Substitutions in a minibinder against a thioredoxin-like protein

The target is thioredoxin-like isoform X1 from Narcine bancroftii.

Target sequence: MAMQQQLDTTPVQCLSSKEEIEAKLVEAGDKLVLIDFYATWCKPCEALKPVFKRCAEEYSNVIFCKVDIDEAQDIDEFKIQKLPTIVFFKKGKEVKKLIGFDIDKLKHGIQSFM

Starting binder sequence: DELIKEIIEVIIKFFKENGLDSEKLKKYIEEGNAEAFLEALDFMLEYLKKNSPAYKKVKSLYRRLIKKNSQ

The predicted pose of the binder on its target:
Amino acid sequence: MAMQQQLDTTPVQCLSSKEEIEAKLVEAGDKLVLIDFYATWCKPCEALKPVFKRCAEEYSNVIFCKVDIDEAQDIDEFKIQKLPTIVFFKKGKEVKKLIGFDIDKLKHGIQSFM
Amino acid sequence: DELIKEIIEVIIKFFKENGLDSEKLKKYIEEGNAEAFLEALDFMLEYLKKNSPAYKKVKSLYRRLIKKNSQ
Repeated sequence: MAMQQQLDTTPVQCLSSKEEIEAKLVEAGDKLVLIDFYATWCKPCEALKPVFKRCAEEYSNVIFCKVDIDEAQDIDEFKIQKLPTIVFFKKGKEVKKLIGFDIDKLKHGIQSFM
Repeated sequence: DELIKEIIEVIIKFFKENGLDSEKLKKYIEEGNAEAFLEALDFMLEYLKKNSPAYKKVKSLYRRLIKKNSQ
């Protein structure tokens, strides 16, 4: 009986620590990585969720992650000052920080760095 | 504004107690906005011993200000 590994079809991956973020950046290689920093009390963050998920489905070569700032460990270095904030990483380096909810800027940022 | 007053008092006390640059303190206070205060609190978090009582207090203020700034 051939074992078929079930692929993870969840387009947006939950990360909960600096260690998990760093591991994802290594795993990504040259691919663009977006991390949505959010909190459950943040109304604009709720509005972003379906848009971010749709982008993850549309841009399959880009890795999409989310981090709950109230639960995640050791994330102070990312210097999140306002929610939502989407941080773009390429080759393990931050290349863009998108502050607030803006669909057009999100899509343009993805297209610019993918 | 009670949160803002508490944050200003904490920043001033921190800079005074640690003999830190009065020009940097002056910049944060004169700008007087959430972004400037968050920058000051972030600087303090980098300075403080992680998970010390002071670190925990400043991190709590940081999170409360993020919440205010994000609504």

Every structure here, and every gain or loss, is a computational estimate rather than a measurement.

Step 1. What do the binder substitutions E35D, Y62F, R63K and K67F do together? Glu35 grazes target Gln81, Tyr62 hydrogen-bonds to the target's Ile80 backbone, Arg63 bonds to the target's Ile69 backbone and Asp70, and Lys67 rests on target Trp41.

Result: The variant comes out behind the starting design in the prediction, with no reliable binding pose. Removing the tyrosine hydroxyl and the arginine's guanidinium may cost polar contacts, but no single change can be blamed.

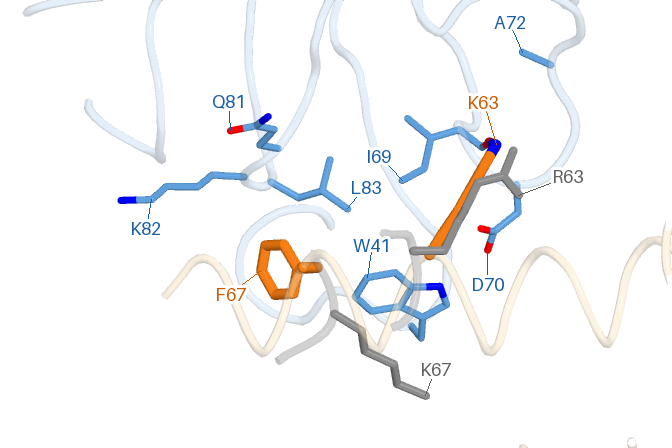
R63K and K67F near target Trp41, Ile69 and Asp70, with old side chains gray, new ones orange and target residues blue. The close-ups each come from a single predicted structure, whose polar contacts are dashed; the discussion ignores those that don't recur across predictions.

Step 2. What about K50R with K67E? Binder Lys50, in a loop, forms a salt bridge with target Asp74, while Lys67, in helix 4, lies against target Trp41.

Result: Predicted affinity decreases, and the binder's placement becomes uncertain. Arginine keeps the positive charge, so the charge reversal beside the tryptophan is a plausible, though unisolated, cause.

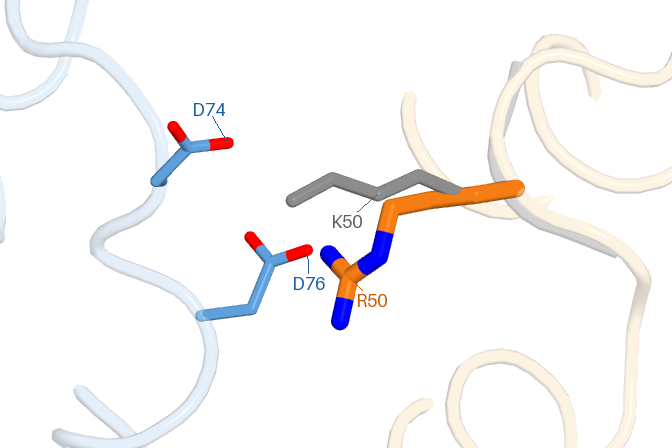
K50R, overlaid on the earlier pose, near target Asp74 and Asp76.

Step 3. How does K59Q fare alone? Lys59, in binder helix 4, makes a salt bridge with target Asp76.

Result: It is predicted to be deleterious, and no dependable pose emerges. In this design, the acidic Asp76 probably needs the positive partner that the substitution removes.

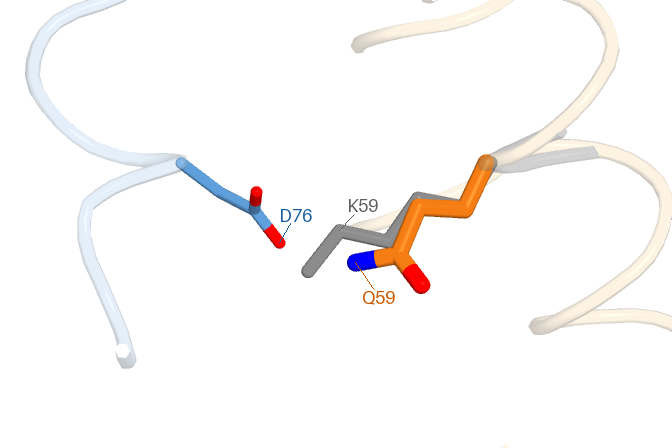
K59Q, overlaid on the earlier pose, beside target Asp76.

Step 4. What follows from E35F and N69W? Binder Glu35 only brushes target Gln81, whereas binder Asn69 hydrogen-bonds to that residue's backbone.

Result: The pair scores below the starting design, which remains the incumbent, the best so far. With no trustworthy pose, a lost backbone bond or crowding by the rings can only be suspected.

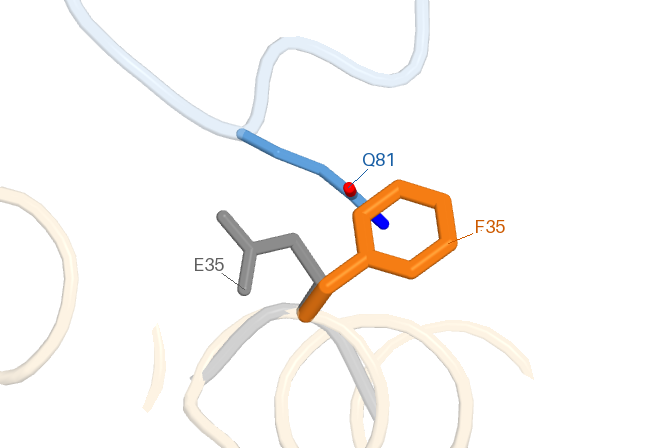
E35F, overlaid on the earlier pose, beside target Gln81.

Step 5. What happens with D42A and F43L in binder helix 3? Asp42 forms a salt bridge with target Lys79, and Phe43 has no lasting contact with the target.

Result: Predicted affinity increases, and this variant becomes the incumbent. Neither new residue holds a target contact. Elsewhere, binder Leu45 settles against target Asp76, binder Glu35 gains a backbone hydrogen bond with target Gln81, and binder Arg63 loses its bridge to target Asp70. The helix may sit differently, through either substitution or both.

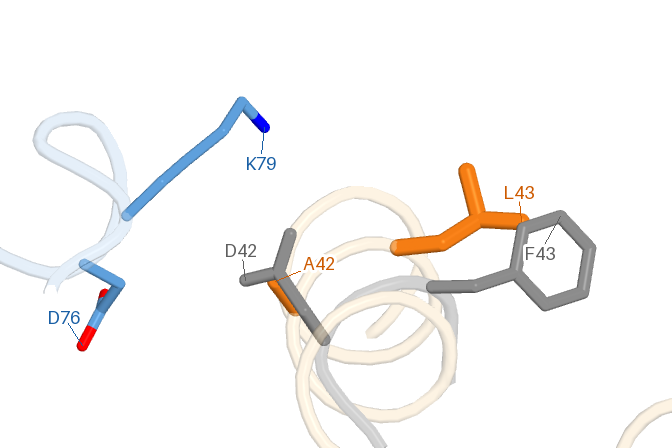
D42A and F43L, with target Asp76 and Lys79.

Step 6. What does L38F do? Leu38, also in binder helix 3, sits against Gln81 in a target loop.

Result: It comes out far ahead in the prediction and is carried forward. Phe38 meets the same glutamine, and its broad, flat ring probably covers it better than branched leucine. The gain comes even though binder Glu35 loses its bond with target Gln81 and binder Glu46 its salt bridge with target Lys79.

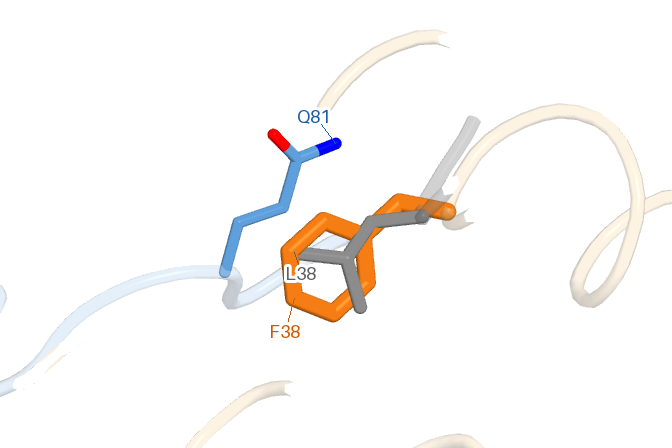
L38F beside target Gln81.

Step 7. How do F38T and S70I fare? Binder Phe38 covers target Gln81, while binder Ser70 touches target Trp41 and hydrogen-bonds to the target's Leu83 backbone.

Result: Predicted affinity decreases sharply, leaving no credible pose. Both changes could contribute, since threonine offers much less surface than the ring, and isoleucine puts bulk where serine has a hydroxyl.

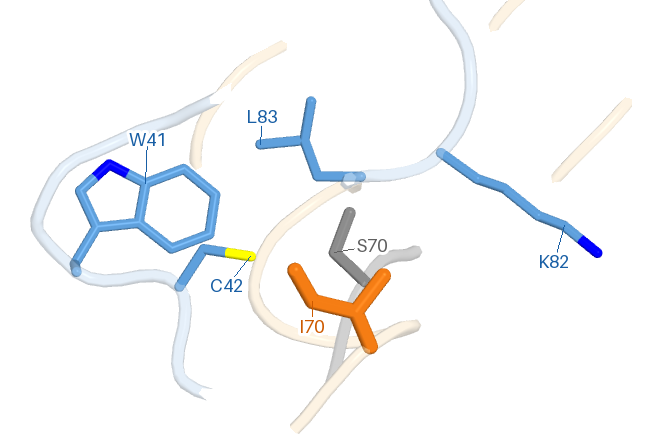
S70I near target Trp41 and Leu83.

Step 8. What is the effect of K59L with N69F? Binder Lys59 now only skims target Asp74 and Asp76, and binder Asn69 still bonds to the target's Gln81 backbone.

Result: The variant scores far below the incumbent. Leu59 finds no stable partner, and Phe69 merely grazes target Gln81 and Lys82. Binder Tyr55 shifts its hydrogen bond from target Asp76 to Asp74, and binder Arg63 gains one to the target's Asp70 backbone. These apparently cannot make up for replacing polar side chains with ones unable to hydrogen-bond.

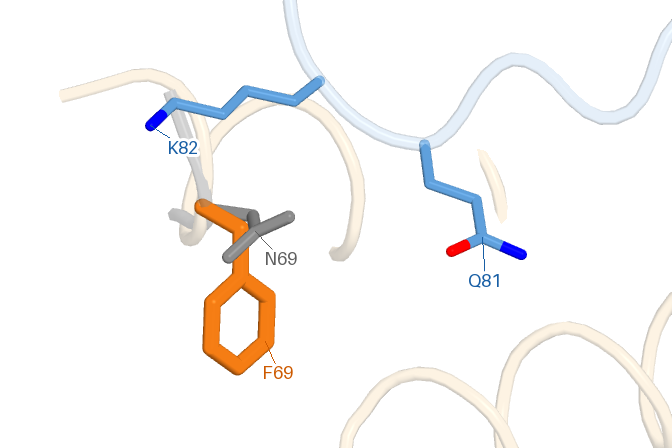
N69F near target Gln81 and Lys82.

Step 9. What about Y62F with K67W? Binder Tyr62 bonds to the target's Ile80 backbone, and binder Lys67 leans on target Trp41.

Result: The combination is predicted to be strongly deleterious, with no settled pose. The missing hydroxyl may matter, or a rigid indole may fit against Trp41 less well than flexible lysine.

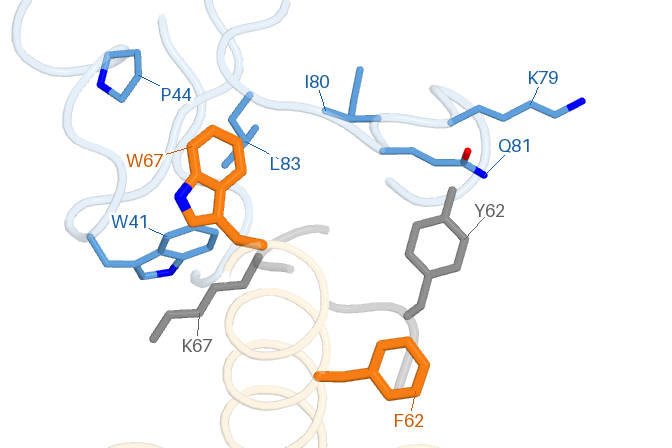
K67W and Y62F, with target Trp41 and Ile80.

Step 10. What do Y47K, K59Q and Y62K do together? On the binder, Tyr47 has no regular target contact, Lys59 skims target Asp74 and Asp76, and Tyr62 bonds to the target's Ile80 backbone.

Result: The variant scores above the incumbent and replaces it. Gln59 hydrogen-bonds to target Asp76 and Lys62 forms a salt bridge with it, while binder Leu45 loses its contact there. Lys47 has no steady partner. K59Q loses on its own in step 3, so Lys62 may now supply the charge that Asp76 needs, although the background has also changed.

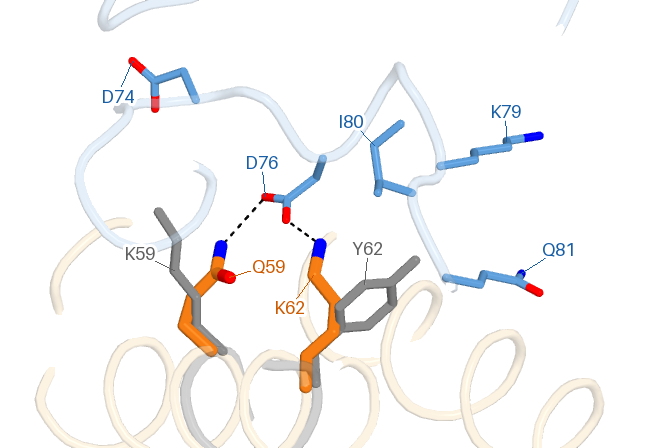
Y62K and K59Q near target Asp76 and Ile80.

Step 11. How do K24L, A42D, L48A and S60E fare? None of the outgoing binder residues keeps a contact with the target.

Result: The set is predicted to be beneficial, and all four are kept. Asp42 restores the salt bridge with target Lys79. Binder Leu45 returns to target Asp76, and binder Lys62 adds a bond to that residue's backbone. The bridge may help, but step 5 improves while removing it, so the substitutions outside the interface could matter as much.

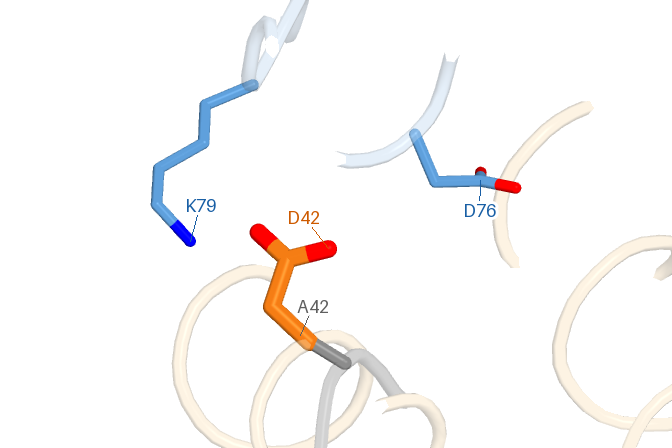
A42D near target Asp76 and Lys79.

Step 12. What follows from Y55H, Q59F, K62N and R63S? Binder Gln59 and Lys62 bond to target Asp76, which binder Tyr55 just reaches. Binder Arg63 lightly touches target Ile69, Asp70 and Ala72.

Result: This design falls far behind in the prediction and cannot be placed reliably. A likely reason is that Asp76 loses its positive partner and the glutamine's hydrogen bond at once.

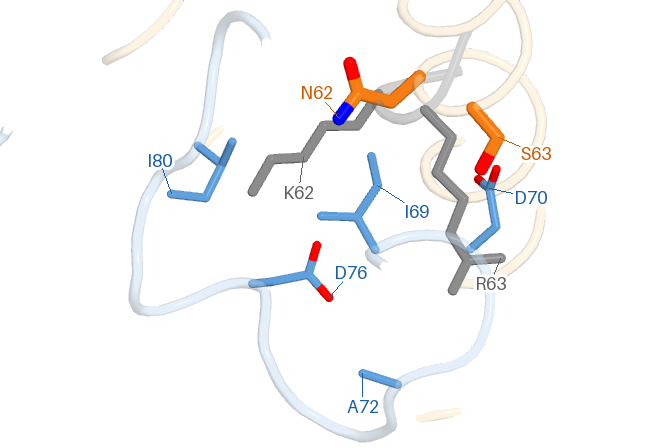
K62N and R63S, overlaid on the earlier pose, near target Asp70 and Asp76.

Step 13. What happens with L45I, Y55F, R63M and K67H? Binder Leu45 rests on target Asp76 and binder Lys67 on target Trp41, while binder Tyr55 and Arg63 make only glancing contacts.

Result: There is a large decrease in predicted affinity, and the pose is unresolved. Altered packing and reduced positive charge near an acidic surface are both possible causes.

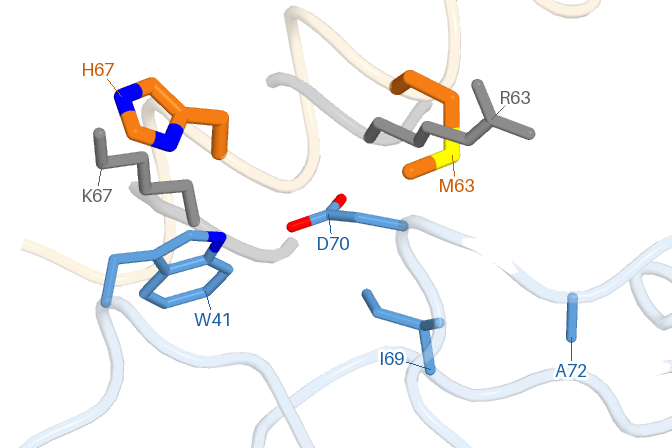
R63M and K67H, overlaid on the earlier pose, near target Trp41 and Asp70.

Step 14. What do L45N and I66L do? Binder Leu45 lies against target Asp76, and binder Ile66 nestles among target Ile69, Ile80, Gln81 and Leu83.

Result: The pair scores below the incumbent. Asn45 hydrogen-bonds to target Asp76, but binder Lys62 loses its backbone bond there, and binder Asp42 brings a like charge close. Leu66 trades target Ile80 for Lys82. Repulsion or a poorer hydrophobic fit may outweigh the new bond.

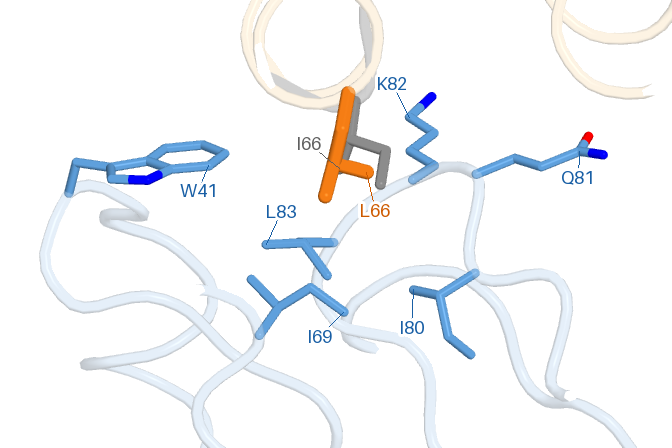
I66L among target Ile69, Ile80, Lys82 and Leu83.

Step 15. How does N69L fare alone? Binder Asn69 hydrogen-bonds to the target's Gln81 backbone.

Result: Predicted affinity decreases. Leu69 only brushes target Gln81 and Lys82, and binder Ile66 slips off target Ile80. At target Asp76, binder Lys62 loses its backbone bond and binder Asp42 draws near. Leucine is similar in size to asparagine, which suggests that the amide is what helps hold the helix in place.

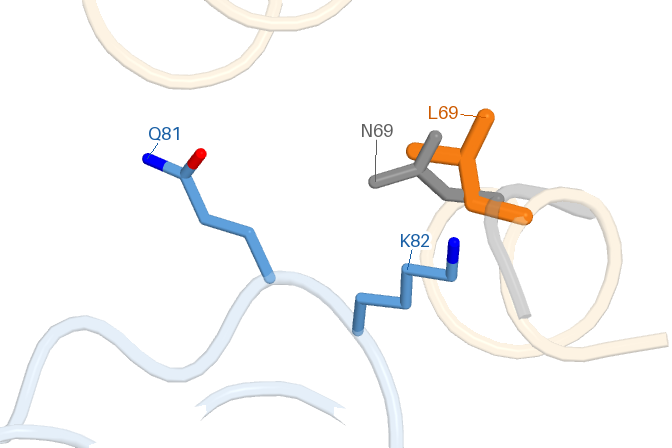
N69L near target Gln81 and Lys82.

Step 16. What is the effect of Y55N? Tyr55, in binder helix 4, makes only marginal contact with target Asp76.

Result: The substitution is predicted to be deleterious. Asn55 has no lasting target contact, and binder Gln59 loses its hydrogen bond to Asp76. The tyrosine may help indirectly, by positioning this neighbor one turn along the helix.

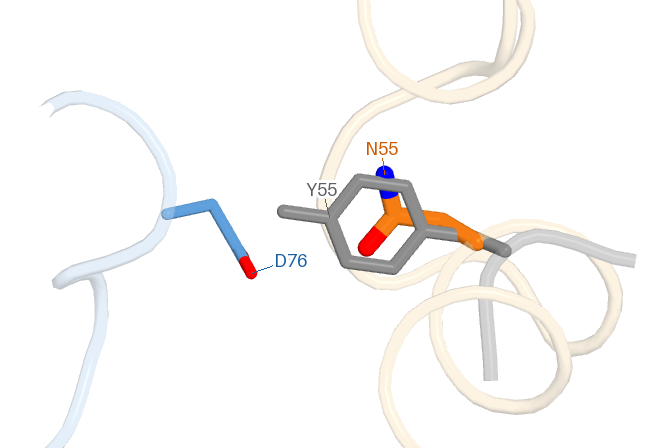
Y55N, with target Asp76.

Step 17. What about F38L, Q59R, K67L and N69Y? Binder Phe38 and Asn69 engage target Gln81, binder Gln59 bonds to target Asp76, and binder Lys67 lies on target Trp41.

Result: The variant comes out far behind in the prediction, without a convincing pose. F38L undoes the large gain of step 6 and N69Y removes the amide examined in step 15, so both are likely contributors.

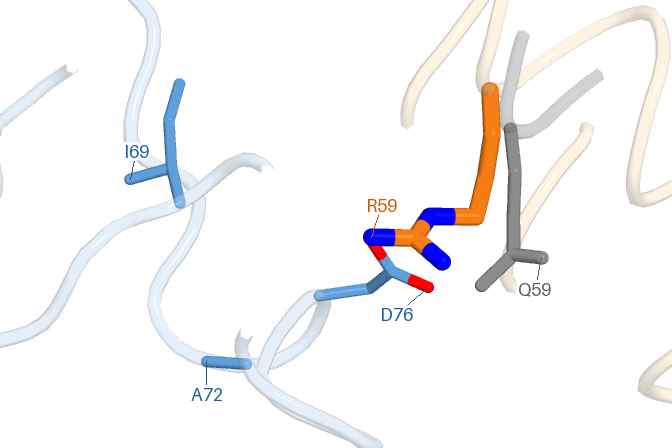
Q59R near target Ile69, Ala72 and Asp76.

Step 18. What do R63V and S70L do? Binder Arg63 grazes target Ile69, Asp70 and Ala72. Binder Ser70 fits against target Trp41 and Leu83, bonding to the latter's backbone.

Result: The pair scores far below the incumbent, and no clear pose is found. As in step 7, a larger nonpolar residue may not fit the serine's niche, though neither step isolates that change.

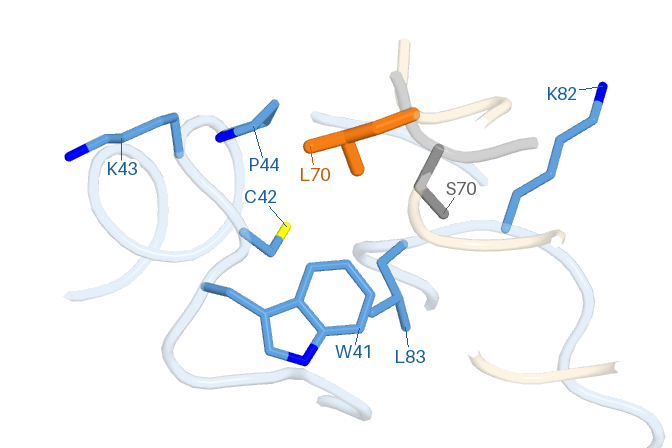
S70L near target Trp41, Pro44 and Leu83.

The best design overall is that of step 11, which scores far above the start and has a confidently predicted interface. It carries K24L, L38F, F43L, Y47K, L48A, K59Q, S60E and Y62K, with Asp42 restored.

Final binder sequence: DELIKEIIEVIIKFFKENGLDSELLKKYIEEGNAEAFFEALDLMLEKAKKNSPAYKKVQELKRRLIKKNSQ

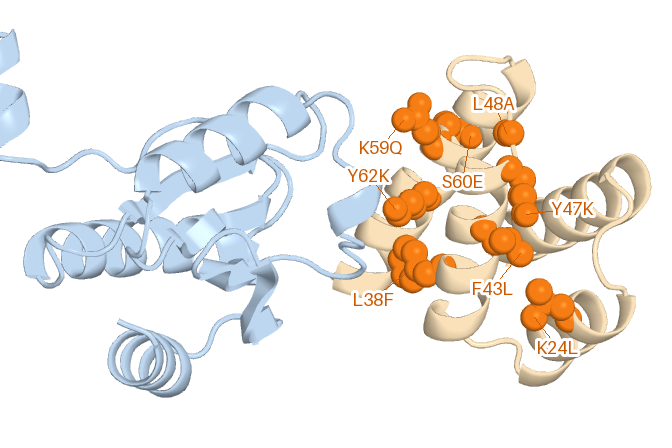
The final complex, with the target pale blue, the binder pale orange and side chains that differ from the start as orange spheres.

Along the target loop from Ile80 to Leu83, the predictions favor close packing combined with backbone hydrogen bonds. The clearest single gain is an aromatic ring at binder position 38, against target Gln81. Binder Ile66 supplies hydrophobic packing, while the compact, polar Asn69 and Ser70 bond to the loop's backbone. Nearby, binder Lys67 lies on target Trp41, although its replacements are only ever tried alongside other changes.

Around target Asp76, the predictions favor a positive charge with a hydrogen-bond donor, here binder Lys62 and Gln59, supported by binder Leu45 and Tyr55. Salt bridges join binder Lys50 to target Asp74 and binder Asp42 to target Lys79, though the latter appears dispensable. They disfavor smaller side chains at binder position 38, hydrophobic or bulky ones at 69 and 70, and leaving target Asp76 without a positive partner.